# Substitutions in a minibinder against D-aminoacyl-tRNA deacylase

Target, D-aminoacyl-tRNA deacylase from Streptococcus gordonii: MKIVIQRVKQAQVSIENQIHNKISSGLLLLVGVGPDDGPDDLDYAVRKIVHMRIFSDQEGKMNLSVKDIEGEILSISQFTLHADTKKGNRPAFVKAAPPELASRLYDEFNQLLAQEVPTKMGIFGADMQVELINDGPVTIILDTKNRREEV

Starting minibinder, 89 residues: GLFSFEYTPKGKDDPPIKFDFEKDEDGKKWALVIFLPKRIYFLRAKSPEEIIEKARKALSKIKDKKLRKEYSEALAEFLSIPEAKKLAQ

Co-folded model of the target and the binder:
């Protein structure tokens, strides 16, 4: 499971030129579910995201989580995150999860997030326009497969 | 995805512009994700031609004239790569 985490002052998702959901300070997530993802990947990702210390405290140090600042999460499905991106014209191919599995795990992930932090979503499979005001910028890539050694 | 392309913005510390082209969730549609510094477009269509037209329309609506020009140039560069040219055929 790969997630792009962006610290934002504001983010919104529009569908058919209408705002579907909007957050203030918090996190924008681009969530890619892989074919080998399961409950352990979801639990790990939720725990890492909600406790990640990337918000500044009173001394300007990144010691606060999205929970500590009482922030919000905008979660956007992005099945292409499993493609490795190289500079230039080199394509990278990674298998994505089957659509029904990807949709179900994505919904479960958002439900788990919503238990911890106010969480809003786009619509899986829709044309979407996401607008954001970066806070920083601060961008973190979380890969749940990096929690164990591969052989 | 089927392929990805990064465009390096001219003249500043701007982050790269990224284009991800692939099949959609059930493999029946094409999907294009355009990552801009302040915007991300998620576009879907039954044909590569239709998805490219959606991309042109989306970028044409960007208010800042300088950014609109640069992002349109980035799209044109993306469409010029061999992988993208095969889709136009």
């Amino acid at each position: 499971m790969k997630i792009v985490i962006q610290r934002v002052k504001q983010a919104q998702v529009s569908i058919e030129n209408q705002i579907h959901n909007k957050i203030s300070s918090g996190l924008l997530l681009l969530v890619g579910v892989g074919p080998d993802d399961g409950p352990d990947d979801l639990d790990y990702a939720v725990r890492k995201i909600v406790h990640m210390r990337i918000f500044s405290d009173q001394e300007g140090k990144m010691n606060l989580s999205v929970k500590d600042i009482e922030g919000e999460i905008l979660s956007i499905s992005q099945f292409t995150l499993h493609a490795d991106t190289k500079k230039g014209n080199r394509p990278a191919f990674v298998k994505a999860a089957p659509p029904e599995l990807a949709s179900r795990l994505y919904d479960e992930f958002n439900q788990l997030l919503a238990q911890e932090v106010p969480t809003k979503m786009g619509i899986f499979g829709a044309d979407m326009q996401v607008e954001l005001i970066n806070d920083g910028p601060v961008t973190i890539i979380l890969d749940t497969k990096n929690r164990r050694e591969e052989v | 995805g089927l392929f990805s392309f990064e465009y390096t913005p001219k003249g500043k510390d701007d982050p790269p512009i990224k284009f991800d082209f692939e099949k959609d969730e059930d493999g029946k549609k094409w999907a294009l994700v355009i990552f801009l510094p302040k915007r991300i477009y998620f576009l879907r269509a039954k044909s590569p031609e239709e998805i490219i037209e959606k991309a042109r329309k989306a970028l044409s609506k960007i208010k800042d004239k300088k950014l609109r020009k640069e992002y349109s140039e980035a799209l044109a560069e993306f469409l010029s790569i061999p992988e993208a040219k095969k889709l136009a055929q």

The site is the edge of a target β-sheet, around Met128 to Leu132, together with a neighbouring stretch from Ile76 to Val94. The binder's fourth strand runs along that edge, while its first two strands face the neighbouring stretch. Every structure and outcome described here is computed, not measured.

Each step modifies the parent sequence, meaning the best design up to that point, and is compared with it.

## Step 1: Glu22→Ile

Here is the call for Glu22→Ile: predicted binding is up. Glu22, in the binder's second strand, lies against target Thr80. Isoleucine keeps that contact and adds target Phe79, whose ring probably suits a hydrocarbon neighbour better than a carboxylate. Binder Leu2 also gains a contact with target Val94, and binder Arg44 with Phe79. This variant becomes the parent sequence.

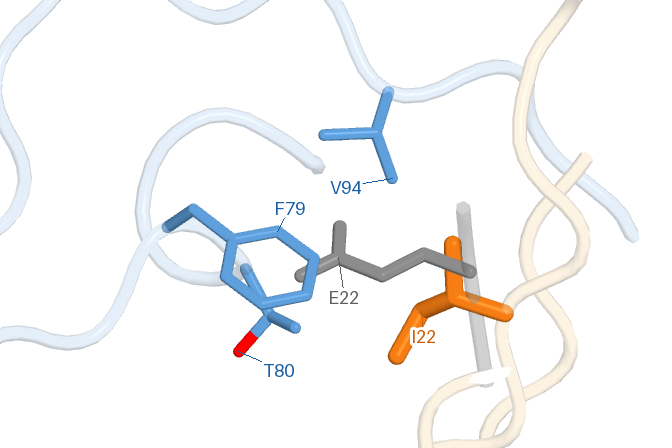
Glu22→Ile beside target Phe79, Thr80 and Val94, with the old side chain gray, the new one orange and target residues blue. Throughout, dashed lines are the polar contacts of just the one model drawn; only those that persist from model to model count as bonds in the text.

## Step 2: Leu2→Asp, Lys38→Trp and Tyr41→Gln

This variant is thought to leave the binder far less able to bind the target, and no reliable complex emerges. In the parent, binder Leu2 rests on target Ala92 and Val94, Lys38 makes a backbone hydrogen bond with target Leu132, and Tyr41 covers target Gln129. A charge at the nonpolar Leu2 site could be costly, but any of the three substitutions may be responsible. None is kept.

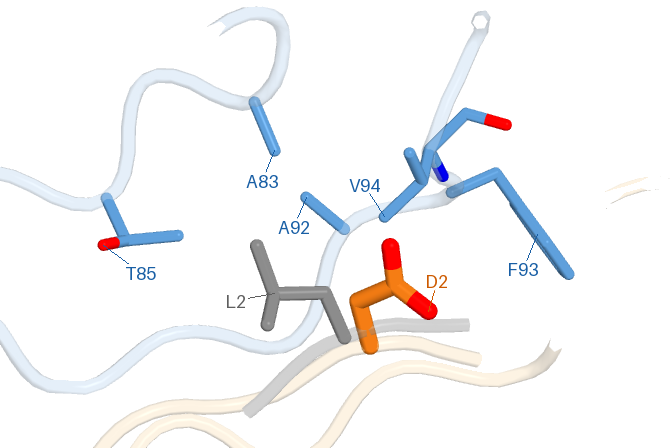
Leu2→Asp overlaid on the parent's pose, near target Ala92, Phe93 and Val94.

## Step 3: Phe35→Met, Tyr41→Leu and Leu43→Phe

The predicted interface is likely worse than that of the parent sequence. In the binder's third strand, Phe35 sits against target Gln78, which methionine only grazes. In the fourth, Leu41 still meets target Gln129, and position 43 stays marginal to target Asp127. Losing the broad ring at 35 is a plausible cause, though it is not isolated. The parent stands.

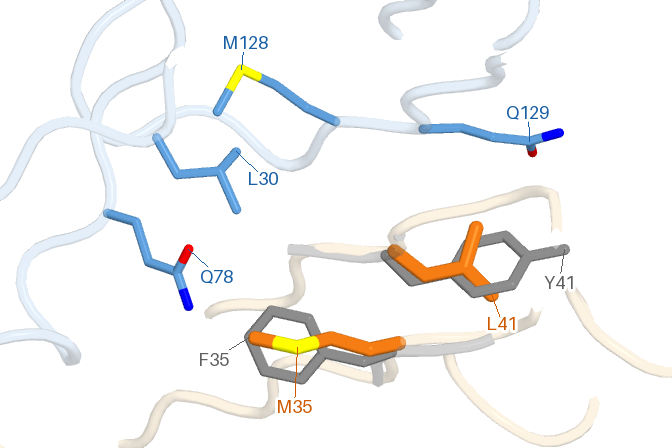
Phe35→Met and Tyr41→Leu with target Leu30, Gln78, Met128 and Gln129.

## Step 4: Leu2→Met, Lys18→Arg and Lys54→Glu

For this trio, predicted binding is sharply down, with no dependable placement of the binder. Methionine keeps position 2 nonpolar, and arginine keeps the charge at 18, which only brushes target Thr85. Lys54, in the binder's first helix, forms a salt bridge with target Asp127, making its charge reversal the leading suspect. All three are dropped.

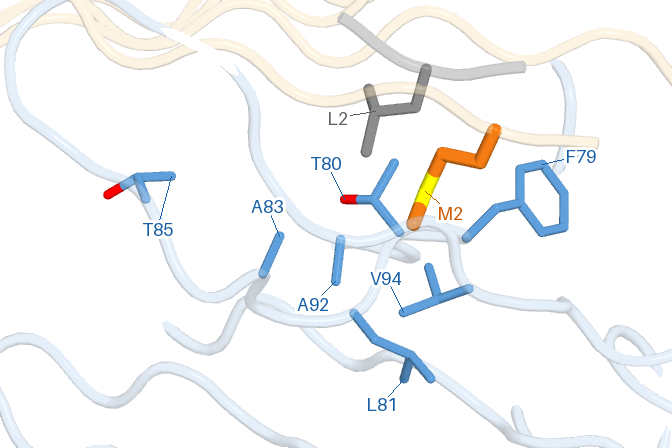
Leu2→Met among target Ala83, Thr85, Ala92 and Val94.

## Step 5: Val33→Asp

The Val33→Asp variant is expected to bind about as well as the parent. This third-strand valine has no persistent target contact in the parent, and aspartate only skims target Gln78. Binder Ala31 loses its contact with target Phe79. Position 33 seems peripheral enough to accept a charge, but with no gain the valine stays.

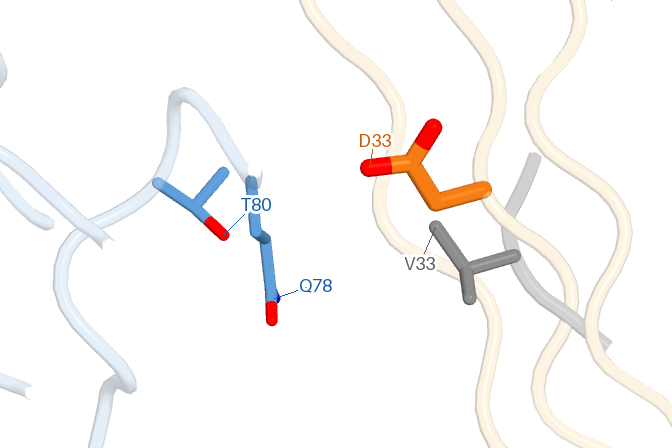
Val33→Asp near target Gln78 and Thr80.

## Step 6: Lys38→Val

The modelled interface is likely far worse than the parent's, and the binder finds no convincing position. Lys38 lies in the loop leading into the fourth strand and bonds to target Leu132 through its backbone. Valine has the same backbone groups, so the contact alone does not explain the loss. Its branching close to the main chain may disfavor the shape this loop needs. Lysine is retained.

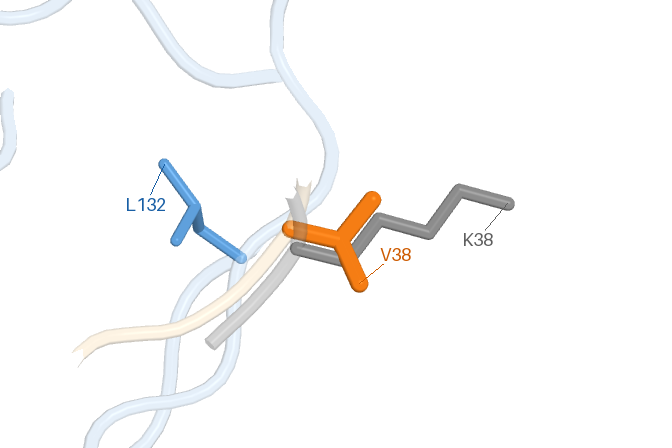
Lys38→Val overlaid on the parent's pose, beside target Leu132.

## Step 7: Leu2→Phe, Glu6→Val and Ile40→Val

The call here is that predicted binding falls steeply. Binder Phe2 meets target Ala83, giving up leucine's contact with Val94 and its backbone bond to Ala92. Val6 loses a faint contact with target Asn89. Val40, one carbon smaller than isoleucine, keeps the backbone bond to target Val130 but no longer reaches Leu30. With packing altered at separate sites, the cause remains open, and the parent is unchanged.

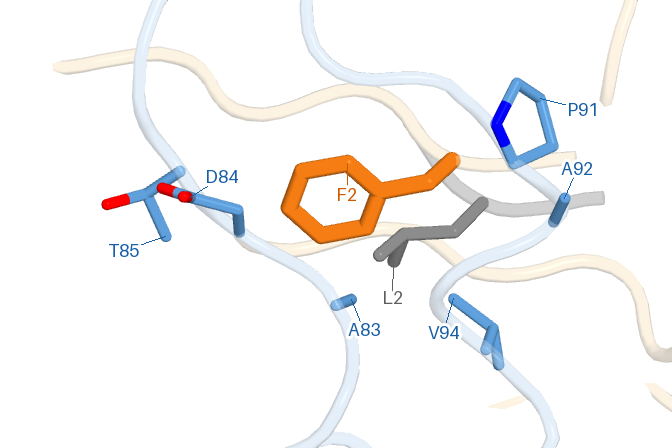
Leu2→Phe with target Ala83, Thr85, Ala92 and Val94.

## Step 8: Lys54→Glu

The Lys54→Glu variant is predicted to be far less able to bind, and yields no trustworthy complex. The salt bridge to target Asp127 cannot survive the swap, and two carboxylates facing each other would probably repel. This substitution alone could account for step 4, which therefore says little about Met2 or Arg18. Lys54 stays.

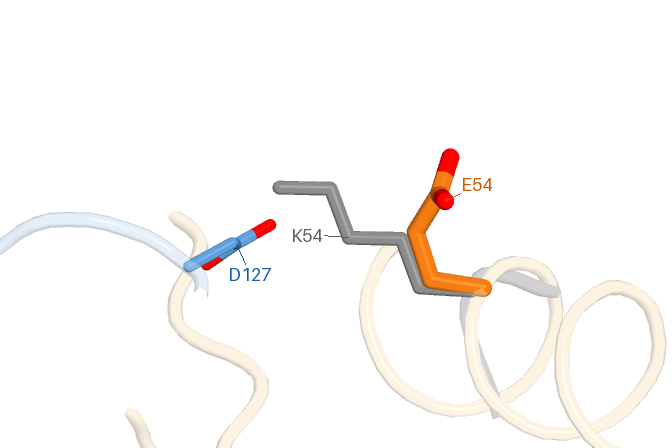
Lys54→Glu overlaid on the parent's pose, opposite target Asp127.

## Step 9: Phe42→Leu

The computed interface is likely on a par with the parent's. Phe42, in the binder's fourth strand, touches target Ile76, Gln78, Met128 and Val130. Leucine retains Ile76 and Met128, along with the backbone bond to Met128. A smaller hydrophobic side chain apparently suffices here, but it brings no advantage and is not adopted.

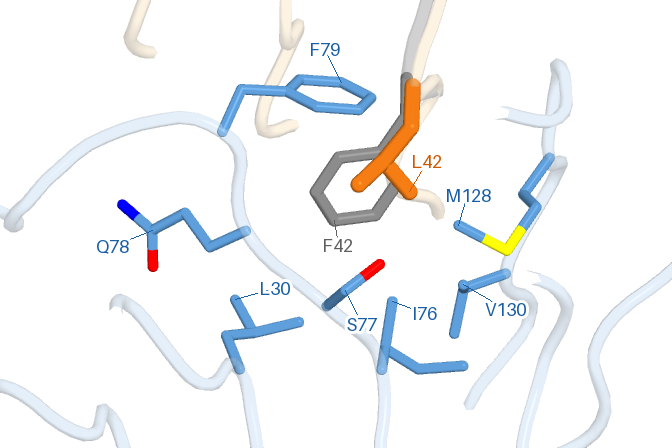
Phe42→Leu among target Ile76, Gln78, Met128 and Val130.

## Step 10: Arg44→Ile

For Arg44→Ile, predicted binding is down. Like arginine, isoleucine at this fourth-strand position meets target Phe79 and Gly125 and bonds through its backbone to Asp127. The losses lie elsewhere: binder Leu2 leaves target Val94, and binder Ile40 leaves target Leu30. The shorter, branched side chain may shift how the binder sits, though the local contacts offer no explanation. Arginine remains.

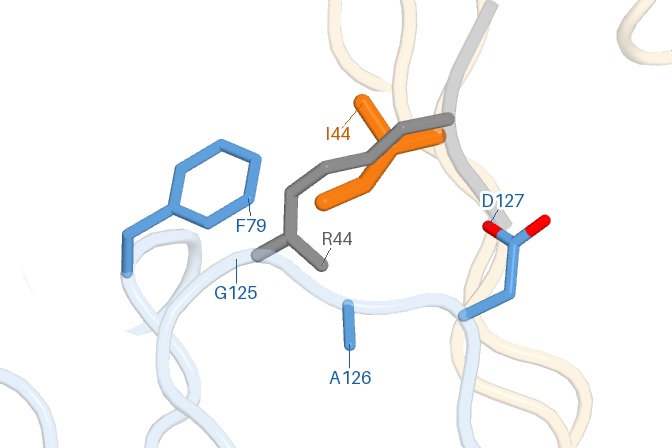
Arg44→Ile beside target Phe79, Gly125 and Asp127.

## Step 11: Lys38→Asn, Tyr41→Phe and Lys86→Glu

This variant is predicted to leave the binder better able to bind the target. Asn38 preserves the backbone bond to target Leu132, and Phe41 covers target Gln129 as tyrosine does. Position 86, in the binder's third helix, has no lasting target contact either way.

These contacts do not explain the gain, and no single substitution can be credited. Asparagine often suits tight turns, which would fit the reading of step 6 that loop shape matters at 38. All three enter the new parent sequence.

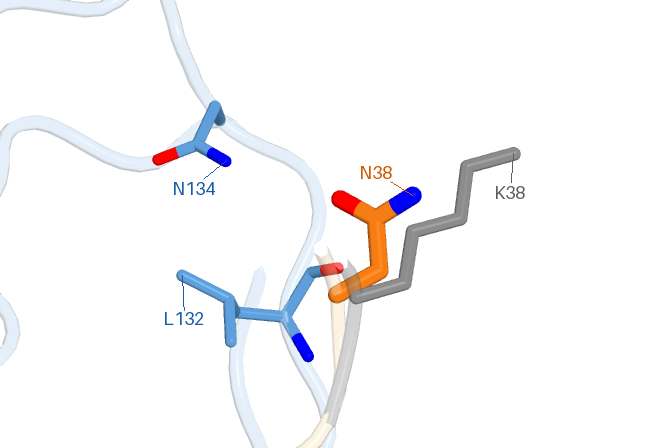
Lys38→Asn near target Leu132 and Asn134.

## Step 12: Leu2→Ala, Ile40→Leu and Leu43→Phe

The predicted interface is likely much poorer than the new parent's, with no credible binding arrangement. Binder Leu2 now touches target Ala83, Thr85 and Val94, a spread that alanine is probably too small to cover. Leucine at 40 moves the branch point of the side chain facing target Leu30, and Phe43 adds bulk at a position only marginally near target Asp127. Their effects cannot be separated, and none is kept.

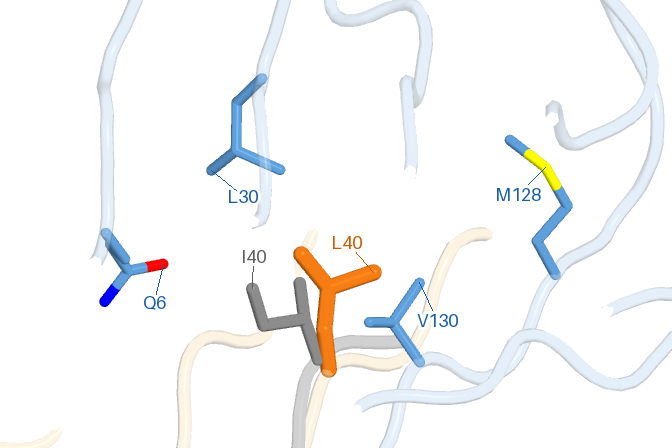
Ile40→Leu overlaid on the parent's pose, with target Gln6, Leu30, Met128 and Val130.

## Step 13: Phe5→Thr, Asn38→Trp and Ile40→Gln

Here the call is a large drop in predicted binding, and the complex cannot be modelled reliably. Thr5 removes the first-strand ring that lies against target Asn89. Trp38 puts bulk into the loop by target Leu132, and Gln40 brings a polar group to the site facing target Leu30. Each is a plausible liability, so the blame is unassigned. The parent carries on.

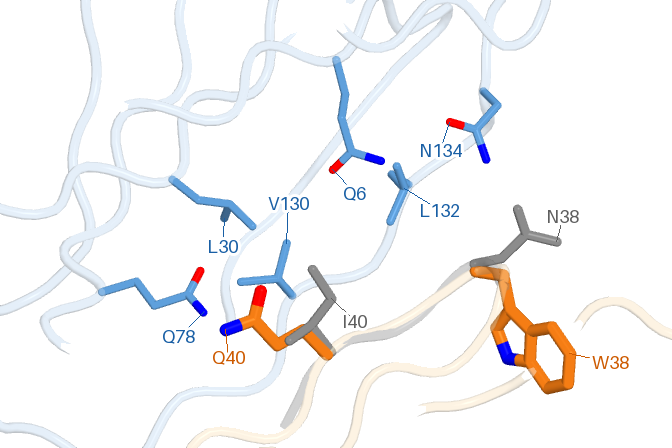
Ile40→Gln and Asn38→Trp overlaid on the parent's pose, near target Leu30, Val130, Leu132 and Asn134.

## Step 14: Leu2→Phe, Glu25→Pro and Ala31→Phe

This variant is expected to be about as able to bind as the parent. Binder Phe2 again meets only target Ala83. Pro25, in a loop, trades a glancing contact with target Val94 for one with Phe93, and Phe31 lies against target Phe79 as alanine does. Binder Arg44 loses Phe79, and binder Glu83 loses target Pro91. Gains and losses may cancel, and Phe2 is evidently tolerable in this setting. The set is not adopted.

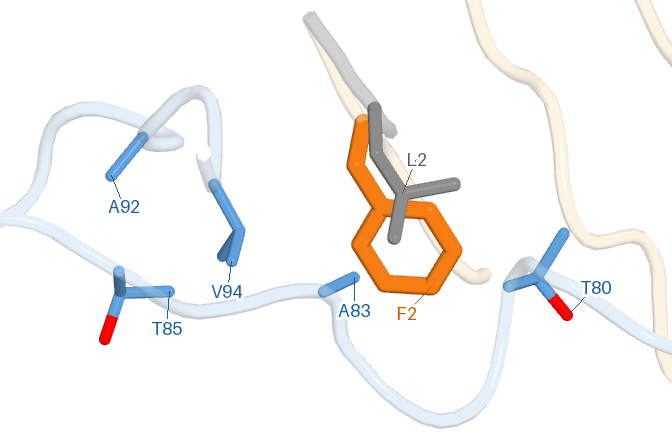
Leu2→Phe with target Thr80, Ala83, Thr85, Ala92 and Val94.

## Step 15: Arg44→Tyr

The modelled interface is likely about equal to the parent's. Tyrosine keeps target Phe79, Gly125 and the backbone bond to Asp127, and exchanges arginine's hydrogen bond to the Gly125 backbone for a contact with Ala126. Binder Leu2 loses its backbone bond to target Ala92, and binder Glu83 its contact with target Pro91. Taken with step 10, this suggests that reach matters more than charge at 44. Arginine stays.

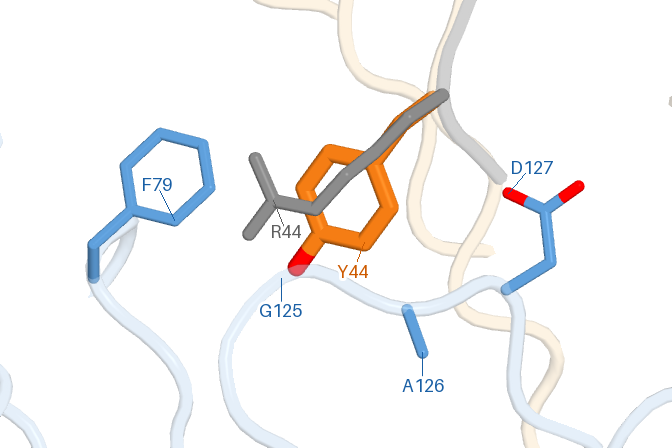
Arg44→Tyr beside target Phe79, Gly125, Ala126 and Asp127.

## Step 16: Ile22→Trp

For Ile22→Trp, predicted binding is far down, and no well-defined complex forms. Binder Ile22 fits against target Phe79 and Thr80, where the much larger indole probably lacks room. With step 1, this suggests a site that favors a compact nonpolar side chain. Isoleucine is kept.

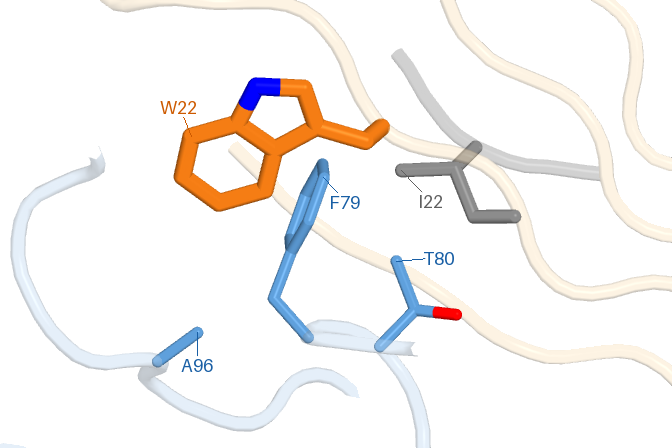
Ile22→Trp near target Phe79, Thr80 and Ala96.

## The resulting design

The best design overall comes from step 11 and carries Glu22→Ile, Lys38→Asn, Tyr41→Phe and Lys86→Glu. It is predicted to bind far better than the start, with a confidently modelled interface.

Final sequence: GLFSFEYTPKGKDDPPIKFDFIKDEDGKKWALVIFLPNRIFFLRAKSPEEIIEKARKALSKIKDKKLRKEYSEALAEFLSIPEAKELAQ

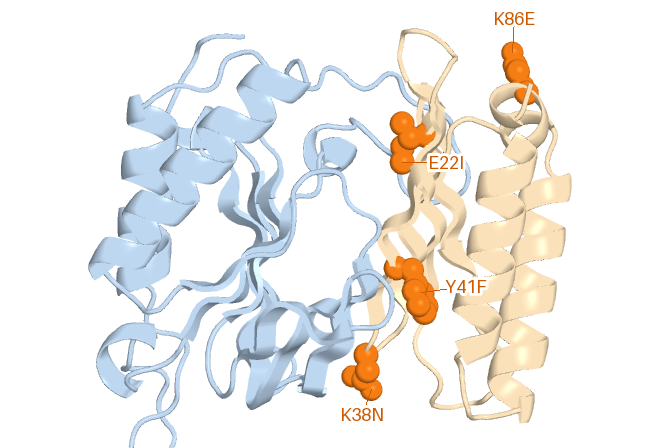
The whole final complex, with the target pale blue, the binder pale orange and side chains that differ from the start as orange spheres.

## What this target wants from a binder

The predictions favor a strand paired with the target's sheet edge, with backbone bonds from binder positions 38, 40, 42 and 44 to target Leu132, Val130, Met128 and Asp127. Along it, they favor asparagine or lysine at 38, an aromatic ring at 41 over target Gln129, phenylalanine or leucine at 42, and a long side chain such as arginine or tyrosine at 44. Ile40, facing target Leu30, is best left in place, although every replacement comes with other changes.

Beside the strand, the predictions favor Lys54 opposite target Asp127 and a compact hydrophobic residue at 22 against target Phe79 and Thr80. The final model also has binder Arg39 in a salt bridge with target Glu131, Phe35 against target Gln78, and Leu2, Phe3 and Phe5 along the target loop from Ala83 to Val94. None of these is tested alone.

The clearest things to avoid, each predicted to weaken binding by itself, are glutamate at 54, tryptophan at 22, valine at 38 and, less severely, isoleucine at 44.